# Designing a nanobody against an actinomycete transcriptional regulator

The target is a transcriptional regulator from Actinomycetes, possibly a single domain of it.

Target: MDATRISELLFGRACRLPIALWILGSQKDRFYQSEPPESLAARTAIRQELERLAEVGLVYKETPDHENRVYYVRTTSPLWEVIRVAAEVIEQLDR

Starting nanobody, numbered sequentially like the target: QVQLVESGGGLVQPGGSLRLSCAASGITFRTSSMGWYRQAPGKQRELVARSYVFGITEYADSVKGRFTISRDNDKSTVYLQMNSLKPEDTAVYYCNIVLMPSGSGGTDSSWGQGTQVTVSS

Predicted starting complex, target first:
């Protein structure tokens, strides 16, 4: 069972776990809204999911006054531990 | 204390191939994100390829179809297979690992020392 199916069944959205894990695995804790790869989901789905992750406090949105681009910043929410443990458990289920 | 050991760089003719290796120690490798970056003289360091958990990969447009990132979790090693090399691929290639945060702020990552790749006729 792949990560997108597990994400859908456990978290309700197929793209949630892949996007959250991409954020955790990013070399930087700050990224443009356009940076997550299209292999994760369609652009509209990525944008909507980032808004949901912001609502729960996993990221927060920045729109600097001097720029026209939207950034997200990964927070220190303890909910990130749920995402981290999910990755570890799923890797162990694959063997 | 993450340690990264890079190998596989060198001098190669255009059209040739090289395989870079980066062995990691001191961490839980299976859930770590690992990637290759490069920096040519006078240019900024740029992403070449990155391997995330669950087989998710990311490539720079300039290397798609020519370079392949792969990982061997049992050996805690990431590889970059570089085929059809061009002079513009000449750069120092750096290995990078991102450790998943454990409830603290910021990203915890480490860089290798870099390995020179030179493509010259």
């Amino acid at each position: 069972m792949d990560a997108t199916r597990i994400s859908e069944l456990l978290f309700g959205r197929a793209c949630r776990l892949p996007i959250a894990l991409w954020i955790l695995g990013s070399q930087k804790d700050r990224f443009y809204q356009s940076e997550p790869p299209e292999s994760l989901a369609a652009r509209t789905a990525i944008r909507q999911e980032l808004e949901r992750l912001a609502e729960v406090g996993l990221v927060y949105k920045e729109t600097p006054d001097h720029e026209n681009r939207v950034y997200y910043v990964r927070t220190t929410s303890p909910l990130w531990e749920v995402i981290r443990v999910a990755a570890e458990v799923i890797e162990q289920l694959d063997r | 204390q993450v340690q990264l050991v890079e190998s596989g760089g060198g001098l190669v003719q255009p059209g040739g191939s090289l395989r870079l290796s980066c062995a990691a120690s001191g961490i839980t490798f299976r859930t770590s994100s690992m990637g290759w970056y490069r920096q040519a003289p006078g240019k900024q360091r740029e992403l070449v390829a990155r391997s995330y958990v669950f087989g998710i990969t990311e490539y720079a447009d300039s290397v798609k179809g020519r370079f392949t990132i792969s990982r061997d979790n049992d050996k805690s090693t990431v590889y970059l297979q570089m085929n059809s090399l061009k002079p513009e691929d000449t750069a120092v290639y750096y290995c990078n690992i991102v450790l998943m945060p454990s409830g603290s702020g910021g990203t915890d990552s480490s860089w290798g020392q870099g390995t020179q790749v030179t493509v010259s006729s």

Every structure and binding effect here is predicted by computer, not measured.

## CDR2 and CDR1 against the target's helices

The first variant mutates F to L at position 54, in CDR2. The starting nanobody has no reliable pose, so the contacts of F54 are unknown. Versus that design, the variant is predicted to bind far better, and it becomes the parent sequence. L54 packs against the target's helical residues A3, L21, I90 and E91, with a backbone hydrogen bond to E91. Leucine probably fits this largely nonpolar patch better than a rigid aromatic ring.

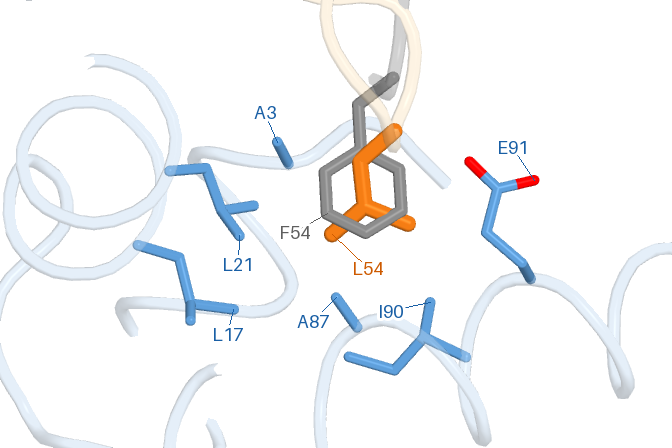
F to L at position 54 near target A3, L21, I90 and E91, with the old side chain gray, the new one orange and the target blue. Here and below, any dashes link polar atoms that lie close in one sampled model; the text goes by what most predictions agree on, which may be fewer bonds.

Next comes T to L at position 31, in CDR1, where threonine rests against target E88. In the model, this appears to leave binding essentially unaffected, and the parent sequence stands. Leucine also rests on E88 without finding another partner.

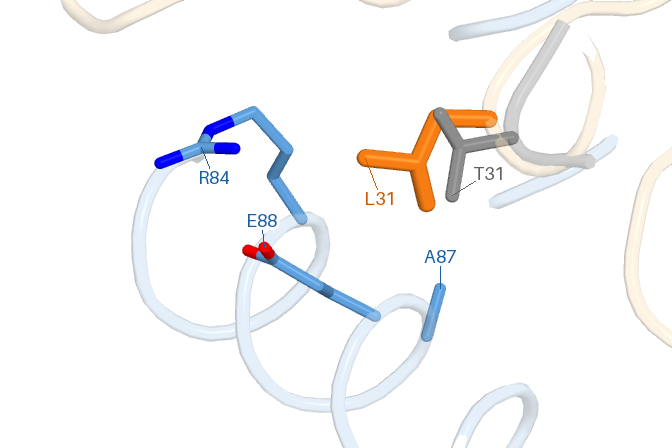
T to L at position 31, with target R84, A87 and E88.

## Contacts along CDR3

One variant combines L to D at position 54, M to W at position 100 and T to V at position 107. L54 fills the helical patch, while in CDR3, M100 touches target R84 and T107 hydrogen-bonds to target R74. According to the structural model, binding decreases sharply, and the variant is dropped. No reliable pose remains. Aspartate would bring charge into a nonpolar site, tryptophan adds bulk and valine lacks threonine's hydroxyl, but their effects cannot be separated.

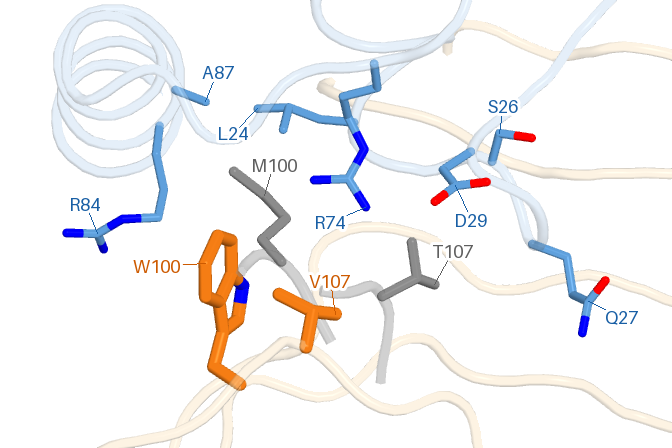
M to W at position 100 and T to V at position 107, overlaid on the parent pose near target L24, Q27, R74 and R84.

Consider V to G at position 98, where valine lies against target G25 and Q27. Predicted affinity falls steeply, so valine stays. The model cannot place this variant with confidence. Glycine probably removes useful packing and loosens the base of CDR3.

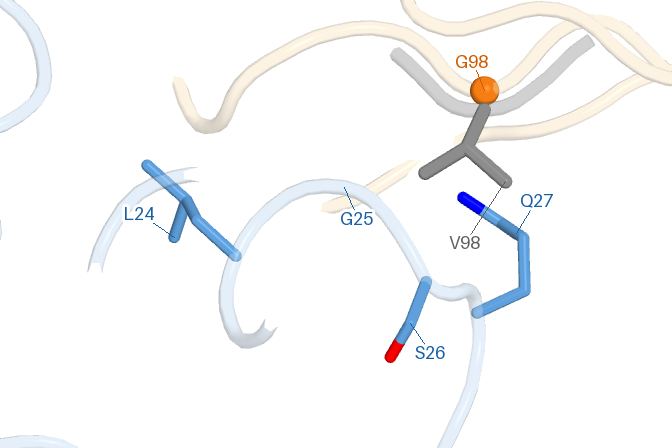
V to G at position 98, with target G25 and Q27.

With S to D at position 102, the residue replaced only grazes target E81 and R84. Computed binding stays about put, and serine is retained. Aspartate sits near the like-charged E81, apparently at little cost in so peripheral a position.

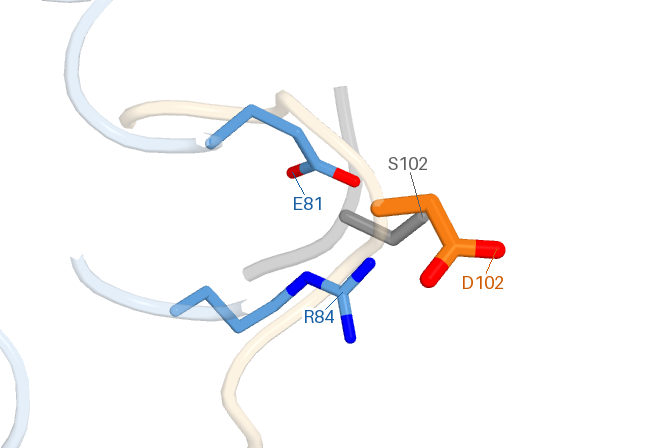
S to D at position 102, with target E81 and R84.

## Around target R95 and G25

Another variant pairs R to Y at position 30 with S to N at position 104. The binder's R30, in CDR1, leans on the like-charged target R95, and its S104 contacts target T76. As a result of these mutations, predicted affinity is neither clearly gained nor lost, and neither is kept. Y30 packs on R95 without the repulsion, while N104 only brushes T76. The effects may be small or may cancel.

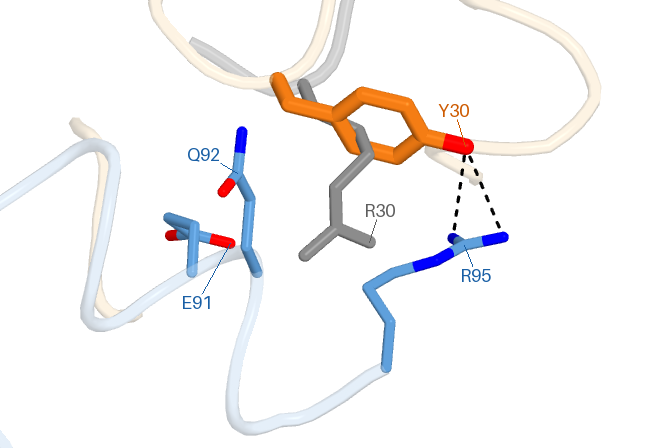
R to Y at position 30, with target E91, Q92 and R95.

Now take R to P at position 30, R to Y at position 50 and T to P at position 107. R30 adjoins target R95, R50 in CDR2 hydrogen-bonds to the target's G25 backbone, and T107 bonds to target R74. Versus the parent sequence, this variant is expected to bind worse and is set aside. P30 scarcely reaches target E91 and R95, Y50 only skims G25, and P107 packs on R74 without bonding. The binder's S33 also loses its bond to the G25 backbone. The missing hydrogen bonds are a plausible cause, though no single mutation can be blamed.

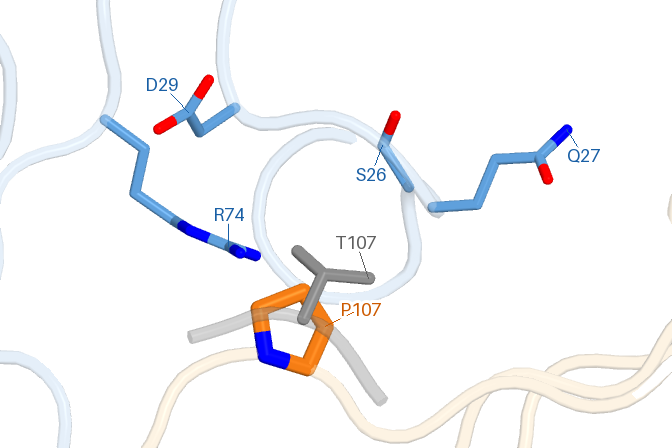
T to P at position 107, with target Q27, D29 and R74.

The next mutation is Y to D at position 52, in CDR2. Tyrosine hydrogen-bonds to target W22 and packs against W22 and G25. As modeled, the mutation severely impairs binding, so tyrosine remains. No dependable pose emerges, probably because a short, charged side chain cannot replace the ring's reach and broad surface.

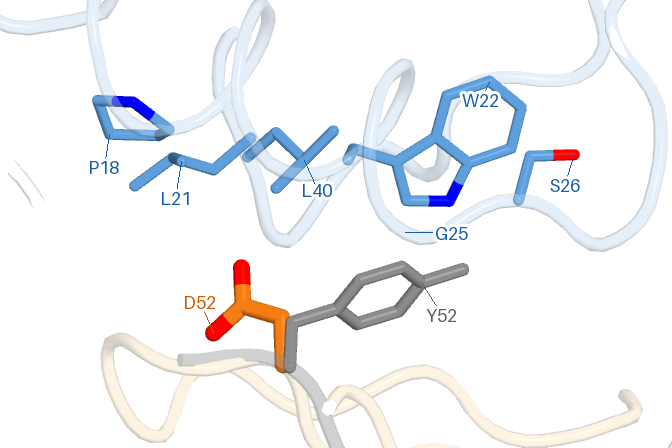
Y to D at position 52, with target L21, W22 and G25.

## CDR3 beside target L24

In CDR3, P to E at position 101 replaces a proline that packs on target L24. According to the structural model, binding increases, and this variant becomes the parent sequence. E101 makes only glancing contact with target R84, which hardly explains the gain. Removing proline may let the loop resettle, since M100 now lies against L24.

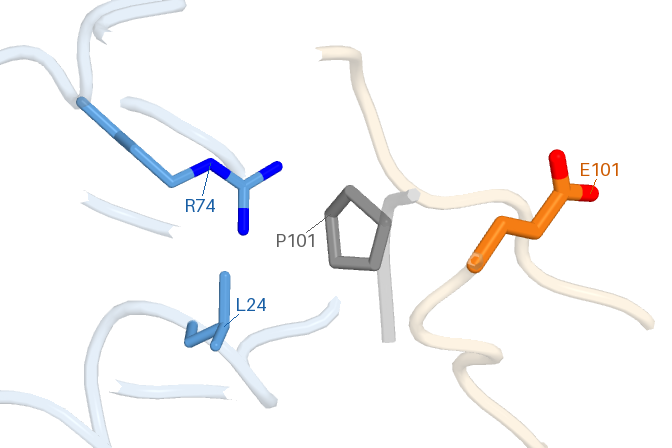
P to E at position 101, with target L24 and R74.

The following variant has R to H at position 30, S to P at position 33 and M to R at position 100. R30 is near target R95, S33 in CDR1 packs and hydrogen-bonds at target G25, and M100 covers target L24. Predicted affinity goes far down, and the variant is discarded. It has no trustworthy pose. Proline cannot donate a hydrogen bond, and arginine would put charge against L24, so either could contribute.

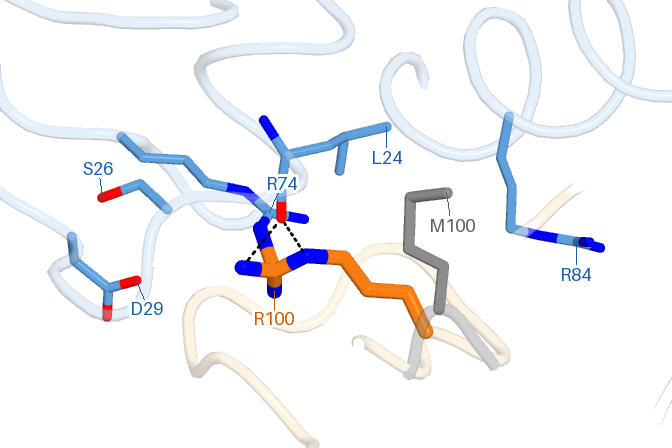
M to R at position 100, with target L24, R74 and R84.

T to L at position 31 returns, now with M to L at position 100. T31 touches target E88, and M100 touches target L24. Modeled binding goes up, and both mutations enter the parent sequence. L31 spreads over target A87, E88 and E91, and L100 stays on L24, although the binder's I56 loses contact with target A3. Since L31 alone was neutral in an earlier parent, the gain may come from L100 or from the changed context.

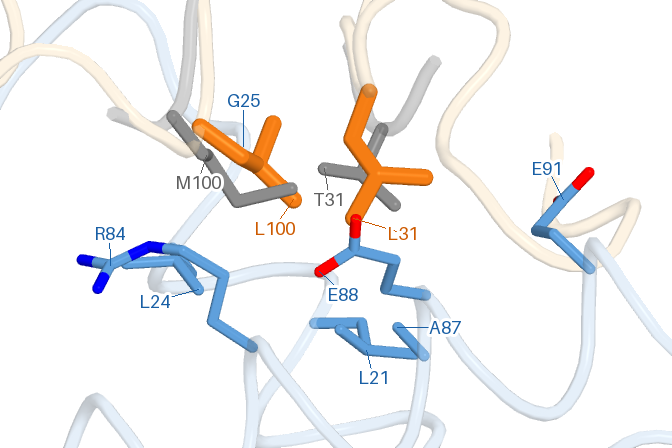
T to L at position 31 and M to L at position 100, with target L24, A87, E88 and E91.

S to D at position 102 is tried again, in a parent where serine has no steady target contact. Computed affinity is neither gained nor lost to any real degree, so serine stays. D102 forms a hydrogen bond to target R74, but through its backbone, which suggests that the side chain matters little.

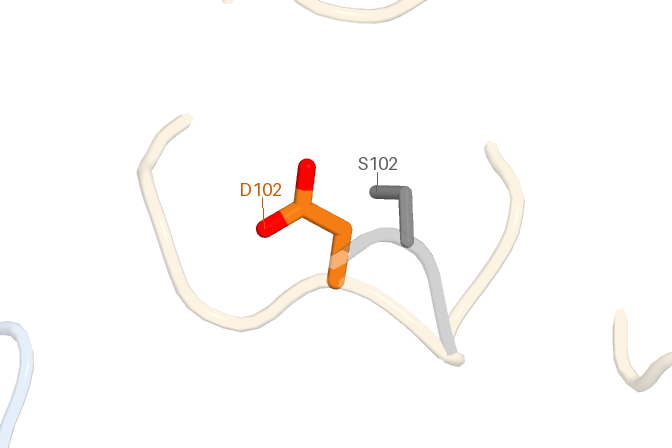
S to D at position 102, with no target residue close enough to draw.

Next, S to D at position 102 accompanies G to A at position 103. Neither original residue contacts the target consistently. Versus the parent sequence, the pair is predicted to bind about equally well and is not adopted. D102 has no stable partner, and A103 reaches only target L24, apparently too little to matter.

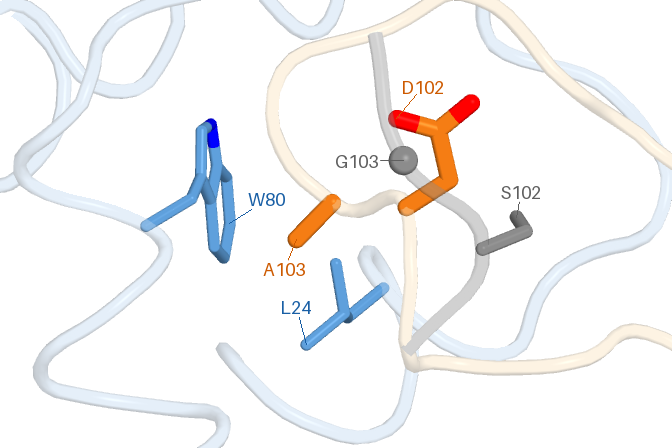
S to D at position 102 and G to A at position 103, with target L24 and W80 and the old binder overlaid on the new pose.

A further variant joins T to L at position 57, G to A at position 103 and G to P at position 106. T57, in CDR2, brushes target S39, and neither glycine has a lasting contact. In the model, these mutations appear to enhance binding, and all three carry forward. A103 now nestles among target L24, W80, E81 and R84, with backbone hydrogen bonds to R74 and E81. The binder's N96 gains contact with target Q27, while L57 still only brushes S39 and P106 has no steady partner. Replacing both glycines may stiffen the loop and seat A103, but no mutation is isolated.

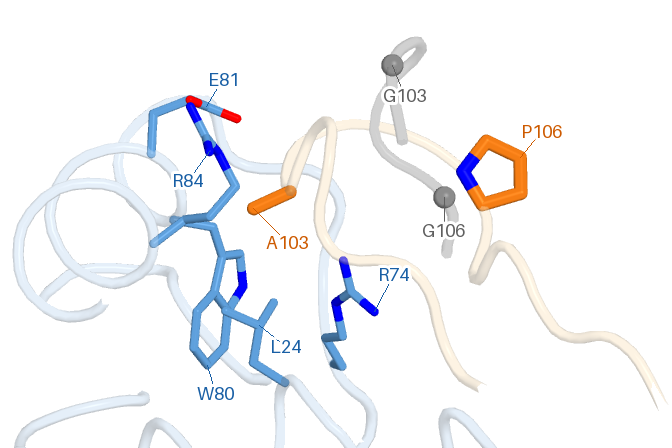
G to A at position 103 and G to P at position 106, with target L24, R74, W80, E81 and R84 and the old binder overlaid on the new pose.

## CDR2 beside target L21 and G25

Here T to I at position 28 comes with V to L at position 53. T28, in CDR1, has no steady contact, while V53 packs on target L21. According to the structural model, binding increases, giving a new parent sequence. I28 remains without a partner, but L53 spans target L21 and A87. That longer nonpolar reach may explain the gain, which comes despite losing the contact of binder L31 with target E91 and a salt bridge from binder D74 to target R95.

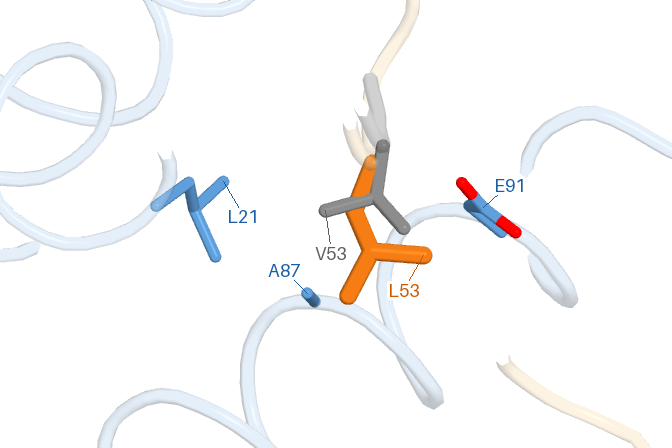
V to L at position 53, with target L21, A87 and E91.

R to I at position 50 replaces the arginine that hydrogen-bonds to the target's G25 backbone. Predicted affinity drops sharply, so arginine is kept. The variant has no convincing pose. Isoleucine cannot supply that bond, and the tyrosine tried earlier did not preserve it either, suggesting a need for a long, flexible donor.

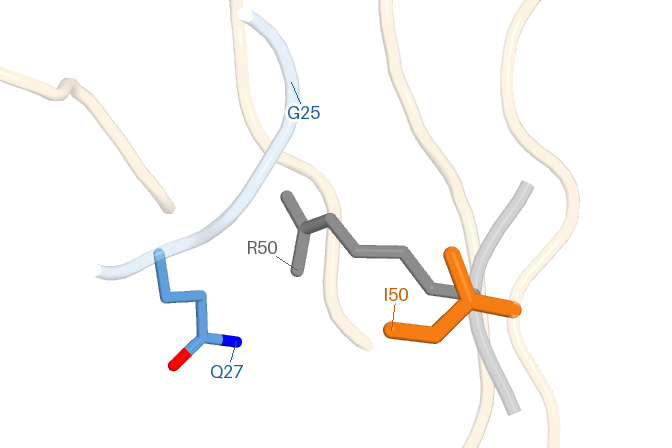
R to I at position 50, with target G25 and Q27.

## What the target asks of a binder

The best design overall carries I28, L31, L53, L54, L57, L100, E101, A103 and P106. It has a confidently modeled interface and is predicted to bind far better than the start.

Final sequence: QVQLVESGGGLVQPGGSLRLSCAASGIIFRLSSMGWYRQAPGKQRELVARSYLLGILEYADSVKGRFTISRDNDKSTVYLQMNSLKPEDTAVYYCNIVLLESASGPTDSSWGQGTQVTVSS

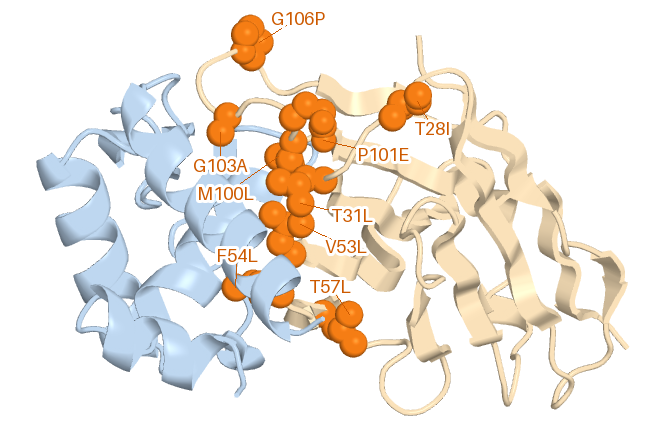
The final complex, with the target pale blue, the binder pale orange and side chains that differ from the start as orange spheres.

The predictions favor aliphatic side chains on the target's helices: leucines at binder positions 53 and 54 against L21, A87 and I90, and another at position 100 against L24. Around target W22 and G25, they favor aromatic Y52, with R50 and S33 bonding to the G25 backbone and V98 packing alongside. In CDR3, they favor a small A103 beside target W80, glutamate over proline at position 101, and T107 bonding to target R74. Binder positions 30, 102 and 104 seem more tolerant.

The changes to avoid, by these predictions, are those that strip side-chain packing at positions 52 or 98 or break the hydrogen bonds to target G25. Charge at positions 54 and 100 also looks unfavorable, though it was tested only alongside other mutations.